The DUF2314 domain-containing protein from Cellulophaga offers a binder a chemically mixed site. Methionines and aromatic rings on its helices and strands lie near a proline-bearing loop, with charged side chains scattered among them. A partner must cover the nonpolar surface while leaving polar groups either solvated or paired.

Target sequence: MPLEINKDNPTMIAAIKNAKNSLDEFKKLLDLYPKEGHVKVPFLTNSGETEFLWGDVTKIMNSDLDVFLTTPPITHDGKMDRNVKYSLNDIVDWTVTVPDEKIKGGFTMKAMFEIYIDKYGELPEILLQEKNMYE

The starting minibinder, 63 residues long: MKKYRLFLQAAGIDVYLVIVFDDKKDVVIIPIDYVDKDFSIESEENYYKVKFNGKEIYVPLKR

Predicted complex (target, then binder):
Amino acid sequence: MPLEINKDNPTMIAAIKNAKNSLDEFKKLLDLYPKEGHVKVPFLTNSGETEFLWGDVTKIMNSDLDVFLTTPPITHDGKMDRNVKYSLNDIVDWTVTVPDEKIKGGFTMKAMFEIYIDKYGELPEILLQEKNMYE
Amino acid sequence: MKKYRLFLQAAGIDVYLVIVFDDKKDVVIIPIDYVDKDFSIESEENYYKVKFNGKEIYVPLKR
């Protein structure tokens, strides 16, 4: 049975809600660490699928974000412009890396780790190390 | 010091491990079913070695 980590999963729905309810914290952390912000955003692929990609925040001005997409879409065929503009209201998750290489936010990442554990009973060591970076 | 980030990314019903390396140009995408206890990413002098499902792939630190 496949791992269900899409937007229809109740754990993912709750994680997205928590991410959207904490944007004030994201903005405060981004003010402190302006080069360490990362957002998860919707991307409509040319297959007609909406995928959610991660990107670096390269500029923020009020609610406007300049984003450099860092993860590729899987169902998109051909070229894409990785420099994209979004609103804060478009994001479904955020992270800010803080001192000691800890990660603030990442609500959907934490949810996906929990869904994985619920299905398989444990995380492989490489994923556990990644999970342990999240606060 | 870690030089890559790991993401779990869904595409429809399929789930992938997405490995984004420091240069943000090199990305490795692996179906989640191939990520088991023997999965590893090893840092070498001039490349990363990614081991999964009995295979090895090499990601150069620079092209």
């Amino acid at each position: 049975m496949p791992l269900e980590i899409n937007k229809d999963n109740p754990t993912m729905i709750a994680a997205i809600k928590n991410a959207k309810n904490s944007l004030d914290e994201f903005k405060k952390l981004l003010d402190l660490y302006p080069k360490e912000g990362h957002v998860k955003v919707p991307f409509l692929t040319n297959s007609g699928e909406t995928e959610f990609l991660w990107g670096d925040v390269t500029k923020i001005m009020n609610s406007d974000l300049d984003v450099f997409l860092t993860t590729p879409p899987i169902t998109h065929d051909g070229k894409m412009d990785r420099n994209v503009k979004y609103s804060l209201n478009d994001i479904v998750d955020w992270t800010v890396t803080v001192p000691d290489e800890k990660i603030k936010g990442g609500f959907t990442m934490k949810a996906m780790f929990e869904i994985y554990i619920d299905k398989y009973g444990e995380l492989p060591e490489i994923l556990l190390q990644e999970k342990n970076m999240y606060e | 010091m870690k030089k890559y980030r790991l993401f779990l990314q869904a595409a429809g019903i399929d789930v992938y491990l997405v490995i984004v390396f420091d240069d943000k140009k090199d990305v490795v995408i692996i179906p989640i079913d191939y990520v088991d206890k023997d999965f590893s990413i090893e840092s070498e002098e001039n490349y990363y070695k990614v081991k999964f499902n009995g295979k090895e792939i090499y990601v150069p630190l620079k092209r």

All structures and binding outcomes here are computational estimates, and none has been measured. Each mutant is made from, and compared with, the working design, meaning the best design so far. Swapped residues always belong to the binder.

## Mutant 1: positions 2, 5, 17 and 35

If the binder takes asparagine in place of Lys2, glutamine in place of both Arg5 and Val35, and alanine in place of Leu17, its complex is predicted to form far less readily. Originally, Lys2 makes a salt bridge with target Glu130, Arg5 hydrogen-bonds to target His38, and Val35 rests on target Pro124. Leu17 only grazes target Leu127. Removing positive charge may hurt, but the mutant cannot be placed reliably and no swap is isolated. The starting design stays.

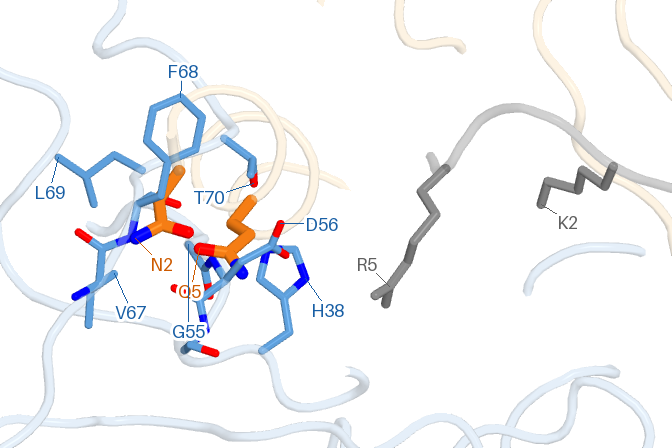
Glutamine in place of Arg5 and asparagine in place of Lys2, overlaid on the earlier pose, with old side chains gray, new ones orange, and target residues including His38 and Asp56 blue. Throughout, dashed lines are the polar contacts of just the one model drawn; the text counts only contacts that most of the models share.

## Mutant 2: positions 8, 9, 25 and 36

With tryptophan in place of Leu8, methionine in place of Gln9, glycine in place of Lys25 and valine in place of Asp36, predicted binding is severely impaired. On the binder's first strand, Leu8 lies against target Met112 and Phe113, while Gln9 hydrogen-bonds to target Thr71 and the Pro72 backbone. The two loop residues contribute little contact. Tryptophan may be too bulky, and methionine cannot reproduce an amide's bonds, but no dependable pose confirms either explanation. The swaps are dropped.

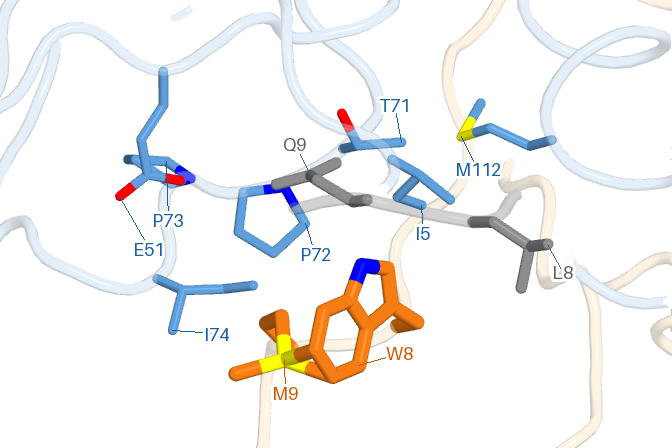
Methionine in place of Gln9 and tryptophan in place of Leu8, overlaid on the earlier pose beside target Thr71, Pro72 and Met112.

## Mutant 3: position 33

If we introduce glutamate in place of Asp33, we see tighter predicted binding. The aspartate, in a binder loop, merely brushes target Tyr120, whereas glutamate settles against target Pro2. Since the charge is unchanged, the reach of an extra methylene probably explains the gain. This mutant becomes the working design.

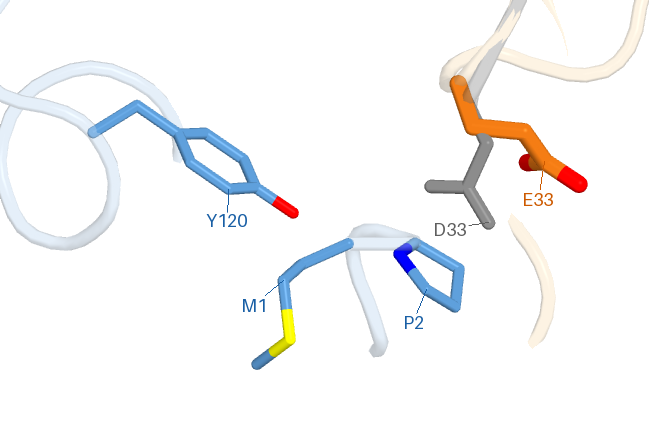
Glutamate in place of Asp33, with target Met1, Pro2 and Tyr120.

## Mutant 4: positions 5, 11, 16 and 32

Tyrosine in place of Arg5, methionine in place of both Ala11 and Tyr16, and serine in place of Ile32 leave the modelled hold far looser. Binder Ala11 and Tyr16 meet target Ile74 from neighboring strands, Ile32 contacts target Leu3 and Tyr116, and Arg5 lightly touches target His38. Serine plausibly gives up nonpolar cover, although without a trustworthy pose the cause remains open. Nothing carries forward.

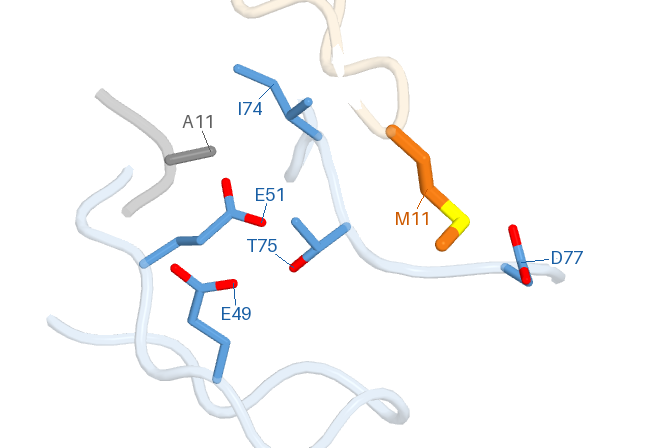
Methionine in place of Ala11, overlaid on the earlier pose near target Glu51 and Ile74.

## Mutant 5: positions 7, 8, 12 and 24

Given tyrosine in place of both Phe7 and Gly12, valine in place of Leu8 and glutamate in place of Lys24, the complex is expected to form less readily. The shorter Val8 no longer reaches target Phe113. Glu24 stays against target Phe68 but loses the salt bridge to target Asp56 and the backbone hydrogen bond to target Arg82. Tyr7 preserves the old ring's contacts, and Tyr12 finds no lasting partner. Positions 8 and 24 are thus the likelier causes, and the mutant is set aside.

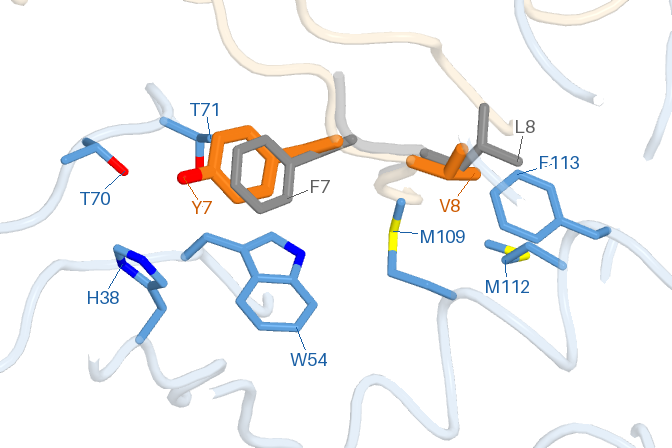
Valine in place of Leu8 and tyrosine in place of Phe7, with target Trp54, Thr71, Met112 and Phe113.

## Mutant 6: position 13

With glycine in place of Ile13, computed binding is improved. This loop position surrenders packing against target Glu4, Ile5 and Asn6, along with a backbone hydrogen bond to Ile5. Elsewhere, binder Asp14 escapes the like charge of target Glu4, and target Glu130 gains a salt bridge from binder Arg5 and a hydrogen bond from the binder's Leu6 backbone. Glycine's flexibility may allow a better overall fit, even though binder Leu8 and Gln9 shed some contacts. Gly13 joins Glu33 in the working design.

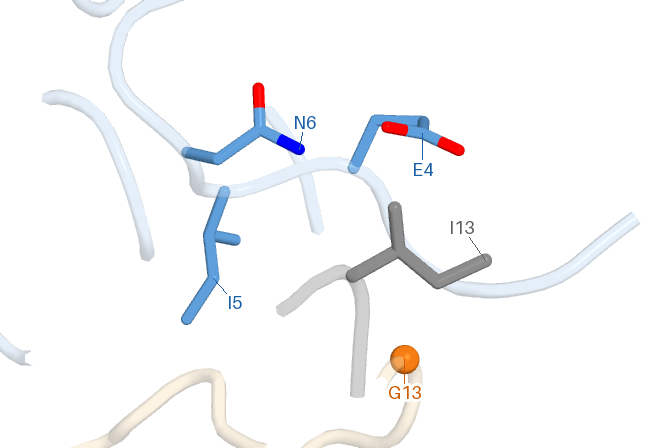
Glycine in place of Ile13, with target Glu4, Ile5 and Asn6.

## Mutant 7: position 7

If we put tyrosine in place of Phe7, predicted binding holds about steady. Either ring, projecting from the first strand, lies against target Trp54 and Thr71, though tyrosine loses touch with target Met109. The added hydroxyl seems tolerated without offering a benefit. Phe7 stays.

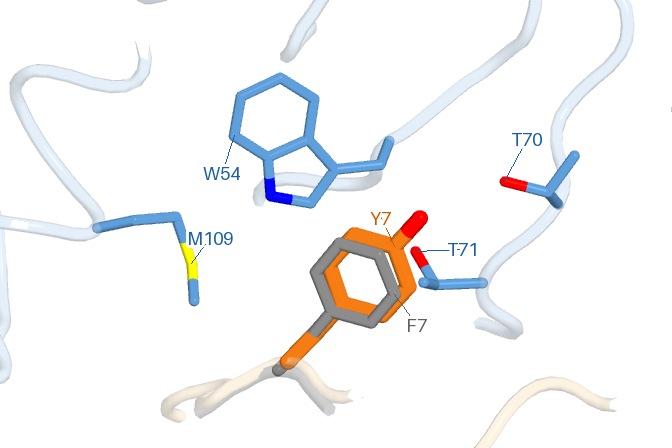
Tyrosine in place of Phe7, with target Trp54, Thr71 and Met109.

## Mutant 8: position 27

Proline in place of Val27 leaves the predicted hold looser. Both residues contact target Pro72, but interactions shift elsewhere, and binder Gln9 trades target Glu51 and Ile74 for Thr71. Proline lacks a backbone amide hydrogen and may distort the binder's third strand. Valine is retained.

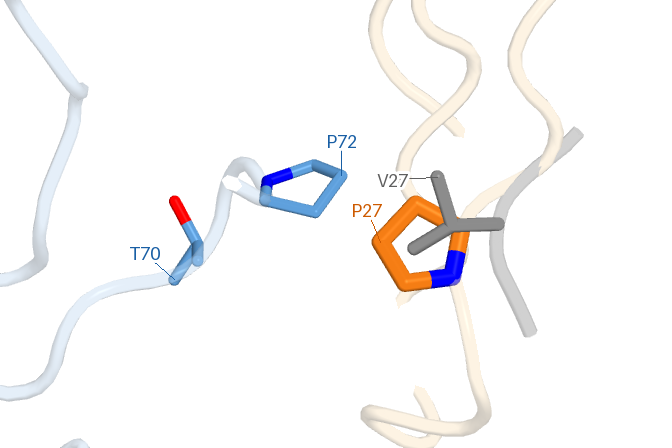
Proline in place of Val27, with target Thr70 and Pro72.

## Mutant 9: position 6

If the binder carries tyrosine in place of Leu6, the modelled complex forms far less readily. Tyrosine still meets target Ile126 and Glu130, but its backbone loses the hydrogen bond to that glutamate. Binder Arg5 also turns from target Glu130 and Tyr134 toward His38 and Asp56. The larger ring may fit poorly against this target helix, though the contacts alone do not explain so large a penalty. Leucine remains.

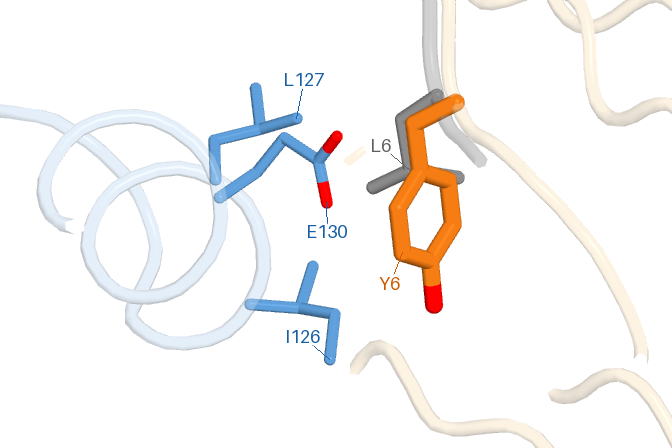
Tyrosine in place of Leu6, with target Ile126, Leu127 and Glu130.

## Mutant 10: positions 8, 11, 16 and 36

With glutamine in place of Leu8, valine in place of Ala11, phenylalanine in place of Tyr16 and asparagine in place of Asp36, predicted binding is impaired. Gln8 gains a hydrogen bond to target Lys40 but brings a polar side chain against target Met112, perhaps at a cost in desolvation. Val11 and Phe16 keep their predecessors' contacts, including target Ile74, and Asn36 only skims the surface. Position 8 is a plausible but unproven cause. The swaps are discarded.

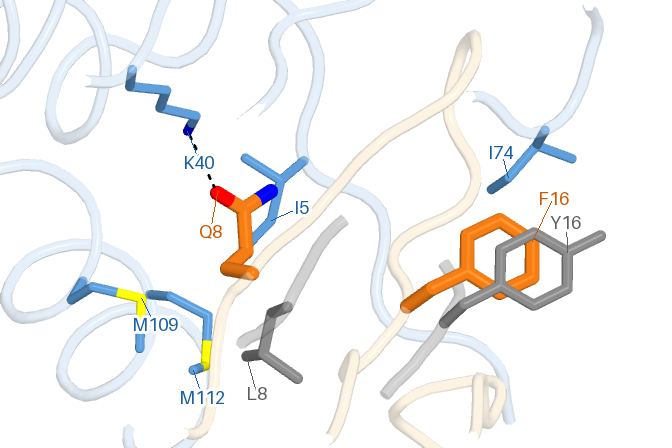
Glutamine in place of Leu8 and phenylalanine in place of Tyr16, with target Lys40, Ile74 and Met112.

## Mutant 11: positions 10, 12, 24 and 27

If we introduce isoleucine in place of Ala10, lysine in place of Gly12, valine in place of Lys24 and proline in place of Val27, computed binding stays roughly level. Ile10 keeps alanine's contact with target Ile5 and also reaches target Met112. Lys12 exchanges a backbone hydrogen bond to target Glu49 for packing against target Glu49 and Thr75, while Val24 loses the lysine's contacts. Since Pro27 is unfavorable alone, gains probably offset losses here. The working design is unchanged.

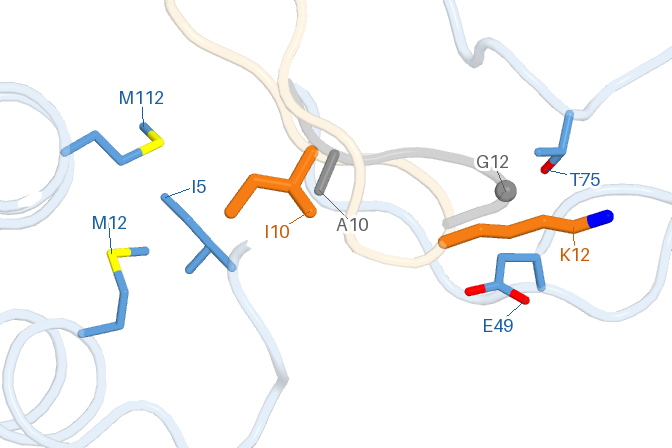
Isoleucine in place of Ala10 and lysine in place of Gly12, with target Ile5, Glu49, Thr75 and Met112.

## Mutant 12: position 4

Methionine in place of Tyr4 loosens the modelled hold. The tyrosine scarcely reaches target Ile126 and Glu130, and methionine makes no persistent contact. However, binder Lys2 and Arg5 both lose their salt bridges to target Glu130, suggesting that the ring helps position this end of the first strand. Tyr4 is kept.

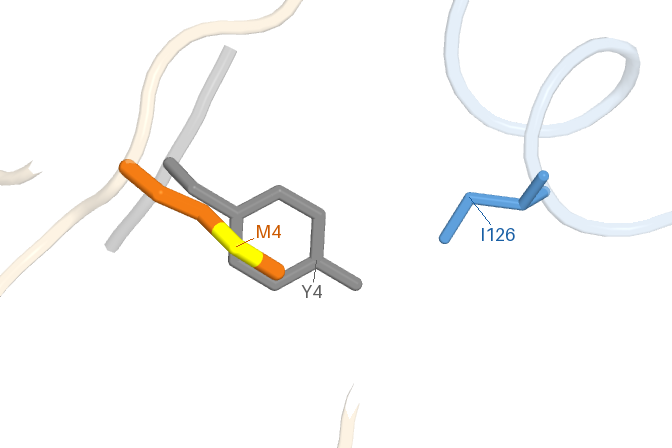
Methionine in place of Tyr4, with target Ile126.

## Mutant 13: position 36

If the binder takes asparagine in place of Asp36, its complex is predicted to form about as readily. The aspartate has no stable target partner, and asparagine just grazes target Pro124. Charge at this peripheral loop position appears to matter little, and the swap is not adopted.

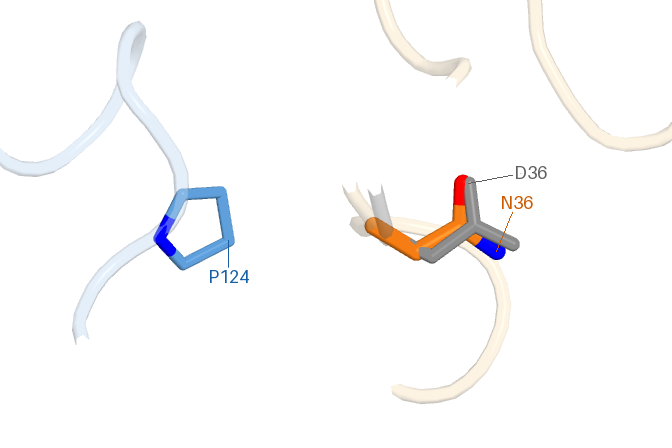
Asparagine in place of Asp36, with target Pro124.

## Mutant 14: positions 5, 7, 20 and 39

With tyrosine in place of both Arg5 and Val20, tryptophan in place of Phe7 and leucine in place of Phe39, expected binding is impaired. Tyr5 leans on target His38, giving up arginine's bonds to target Glu130 and Tyr134. Trp7 adds target His38 and Thr95 to the old ring's partners, Tyr20 engages target Thr70 more fully, and Leu39 stays on target Ile126. The whole binder shifts, perhaps to accommodate the added bulk. None of the swaps is kept.

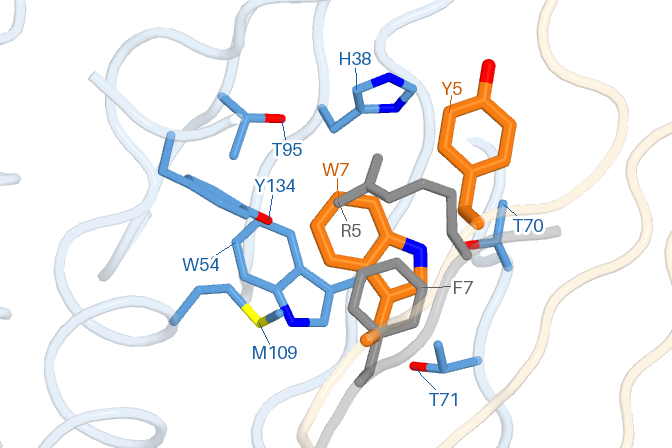
Tryptophan in place of Phe7 and tyrosine in place of Arg5, with target His38, Trp54, Thr95 and Tyr134.

## Mutant 15: positions 2, 7, 10 and 29

If we introduce arginine in place of Lys2, tyrosine in place of Phe7, isoleucine in place of Ala10 and valine in place of Ile29, predicted binding tightens. Arg2 preserves the salt bridge to target Glu130 and adds contact with target Met133. Ile10 again spans target Ile5 and Met112, while binder Leu8 regains target Met109 and Phe113. Against this, Val29 keeps target Pro72 but releases Ile74, and binder Arg5 leaves target Glu130 for His38. Tyr7 is neutral alone, so Arg2 and Ile10 look the likeliest contributors, though neither is isolated. All four swaps enter the working design.

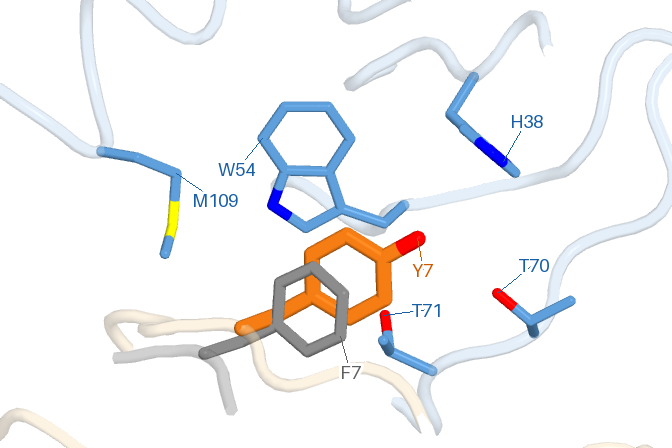
Tyrosine in place of Phe7, with target His38, Trp54, Thr71 and Met109.

## Mutant 16: position 32

Threonine in place of Ile32 leaves the computed hold far looser. From its loop, isoleucine sits against target Tyr116, whereas the smaller, polar threonine only brushes that ring and target Leu3. Binder Arg2, Arg5 and Leu8 also lose contacts, and binder Asp14 approaches target Glu4 again. Ile32 appears to be a hydrophobic anchor that steadies the wider interface, and it stays.

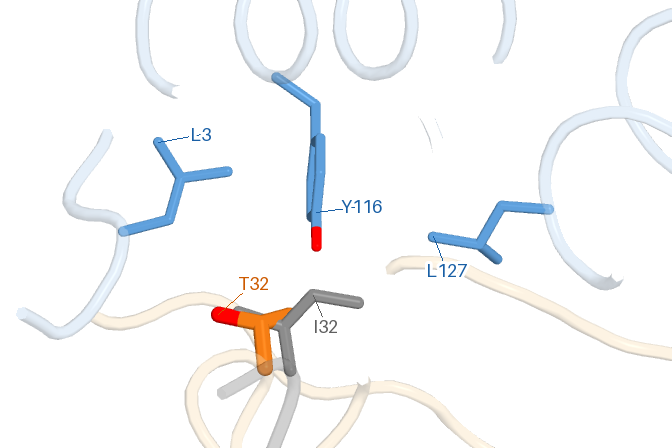
Threonine in place of Ile32, with target Leu3, Tyr116 and Leu127.

## Mutant 17: position 10

Given lysine in place of Ile10, the complex is expected to form less readily. Lysine still touches target Ile5 and adds a hydrogen bond to its backbone, but loses target Met112. The new bond apparently cannot repay the lost packing and the cost of a charge among nonpolar neighbors. Isoleucine is retained.

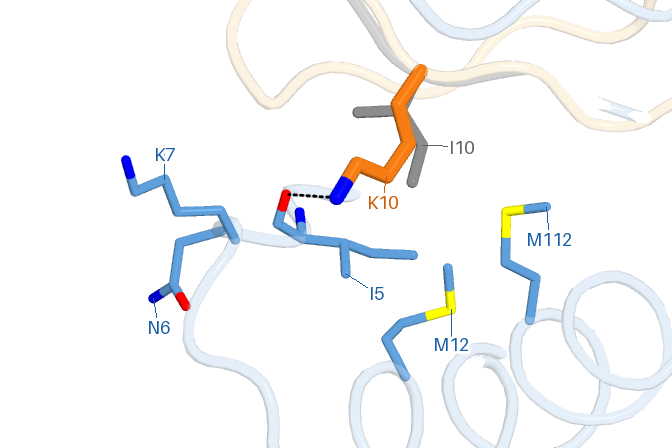
Lysine in place of Ile10, with target Ile5, Met12 and Met112.

## What the predictions favor

The best design is mutant 15, whose predicted binding far exceeds that of the start, with a confidently modelled interface. It carries Arg2, Tyr7, Ile10, Gly13, Val29 and Glu33.

Final sequence: MRKYRLYLQIAGGDVYLVIVFDDKKDVVVIPIEYVDKDFSIESEENYYKVKFNGKEIYVPLKR

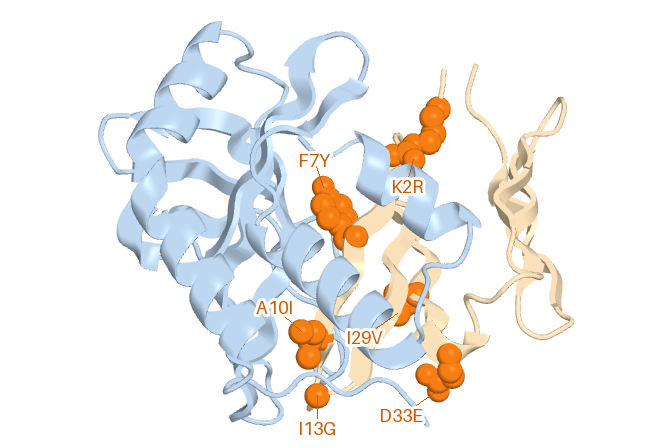
The whole final complex, with the target pale blue, the binder pale orange and side chains that differ from the start as orange spheres.

The predictions favor aliphatic side chains of moderate size against the target's helices: binder Leu6 on target Ile126, Leu8 on target Met109, Met112 and Phe113, Ile10 between target Ile5 and Met112, and Ile32 on target Tyr116. Phenylalanine or tyrosine at binder position 7 suits target Trp54. Binder Ala11, Tyr16, Val27 and Val29 cover target Pro72 and Ile74, while Gln9 supplies hydrogen bonds to the same target loop.

Around this core, the favored design pairs positive charges at binder positions 2 and 24 with target Glu130 and Asp56, respectively. It also keeps tyrosine at 4, flexible glycine at 13 and the longer acid at 33. The models disfavor polar replacements at 10 and 32, tyrosine at 6 and proline at 27, and, less certainly, departures from leucine at 8 or several larger aromatic rings at once. An added hydrogen bond is no assurance of better predicted binding when it costs nonpolar fit.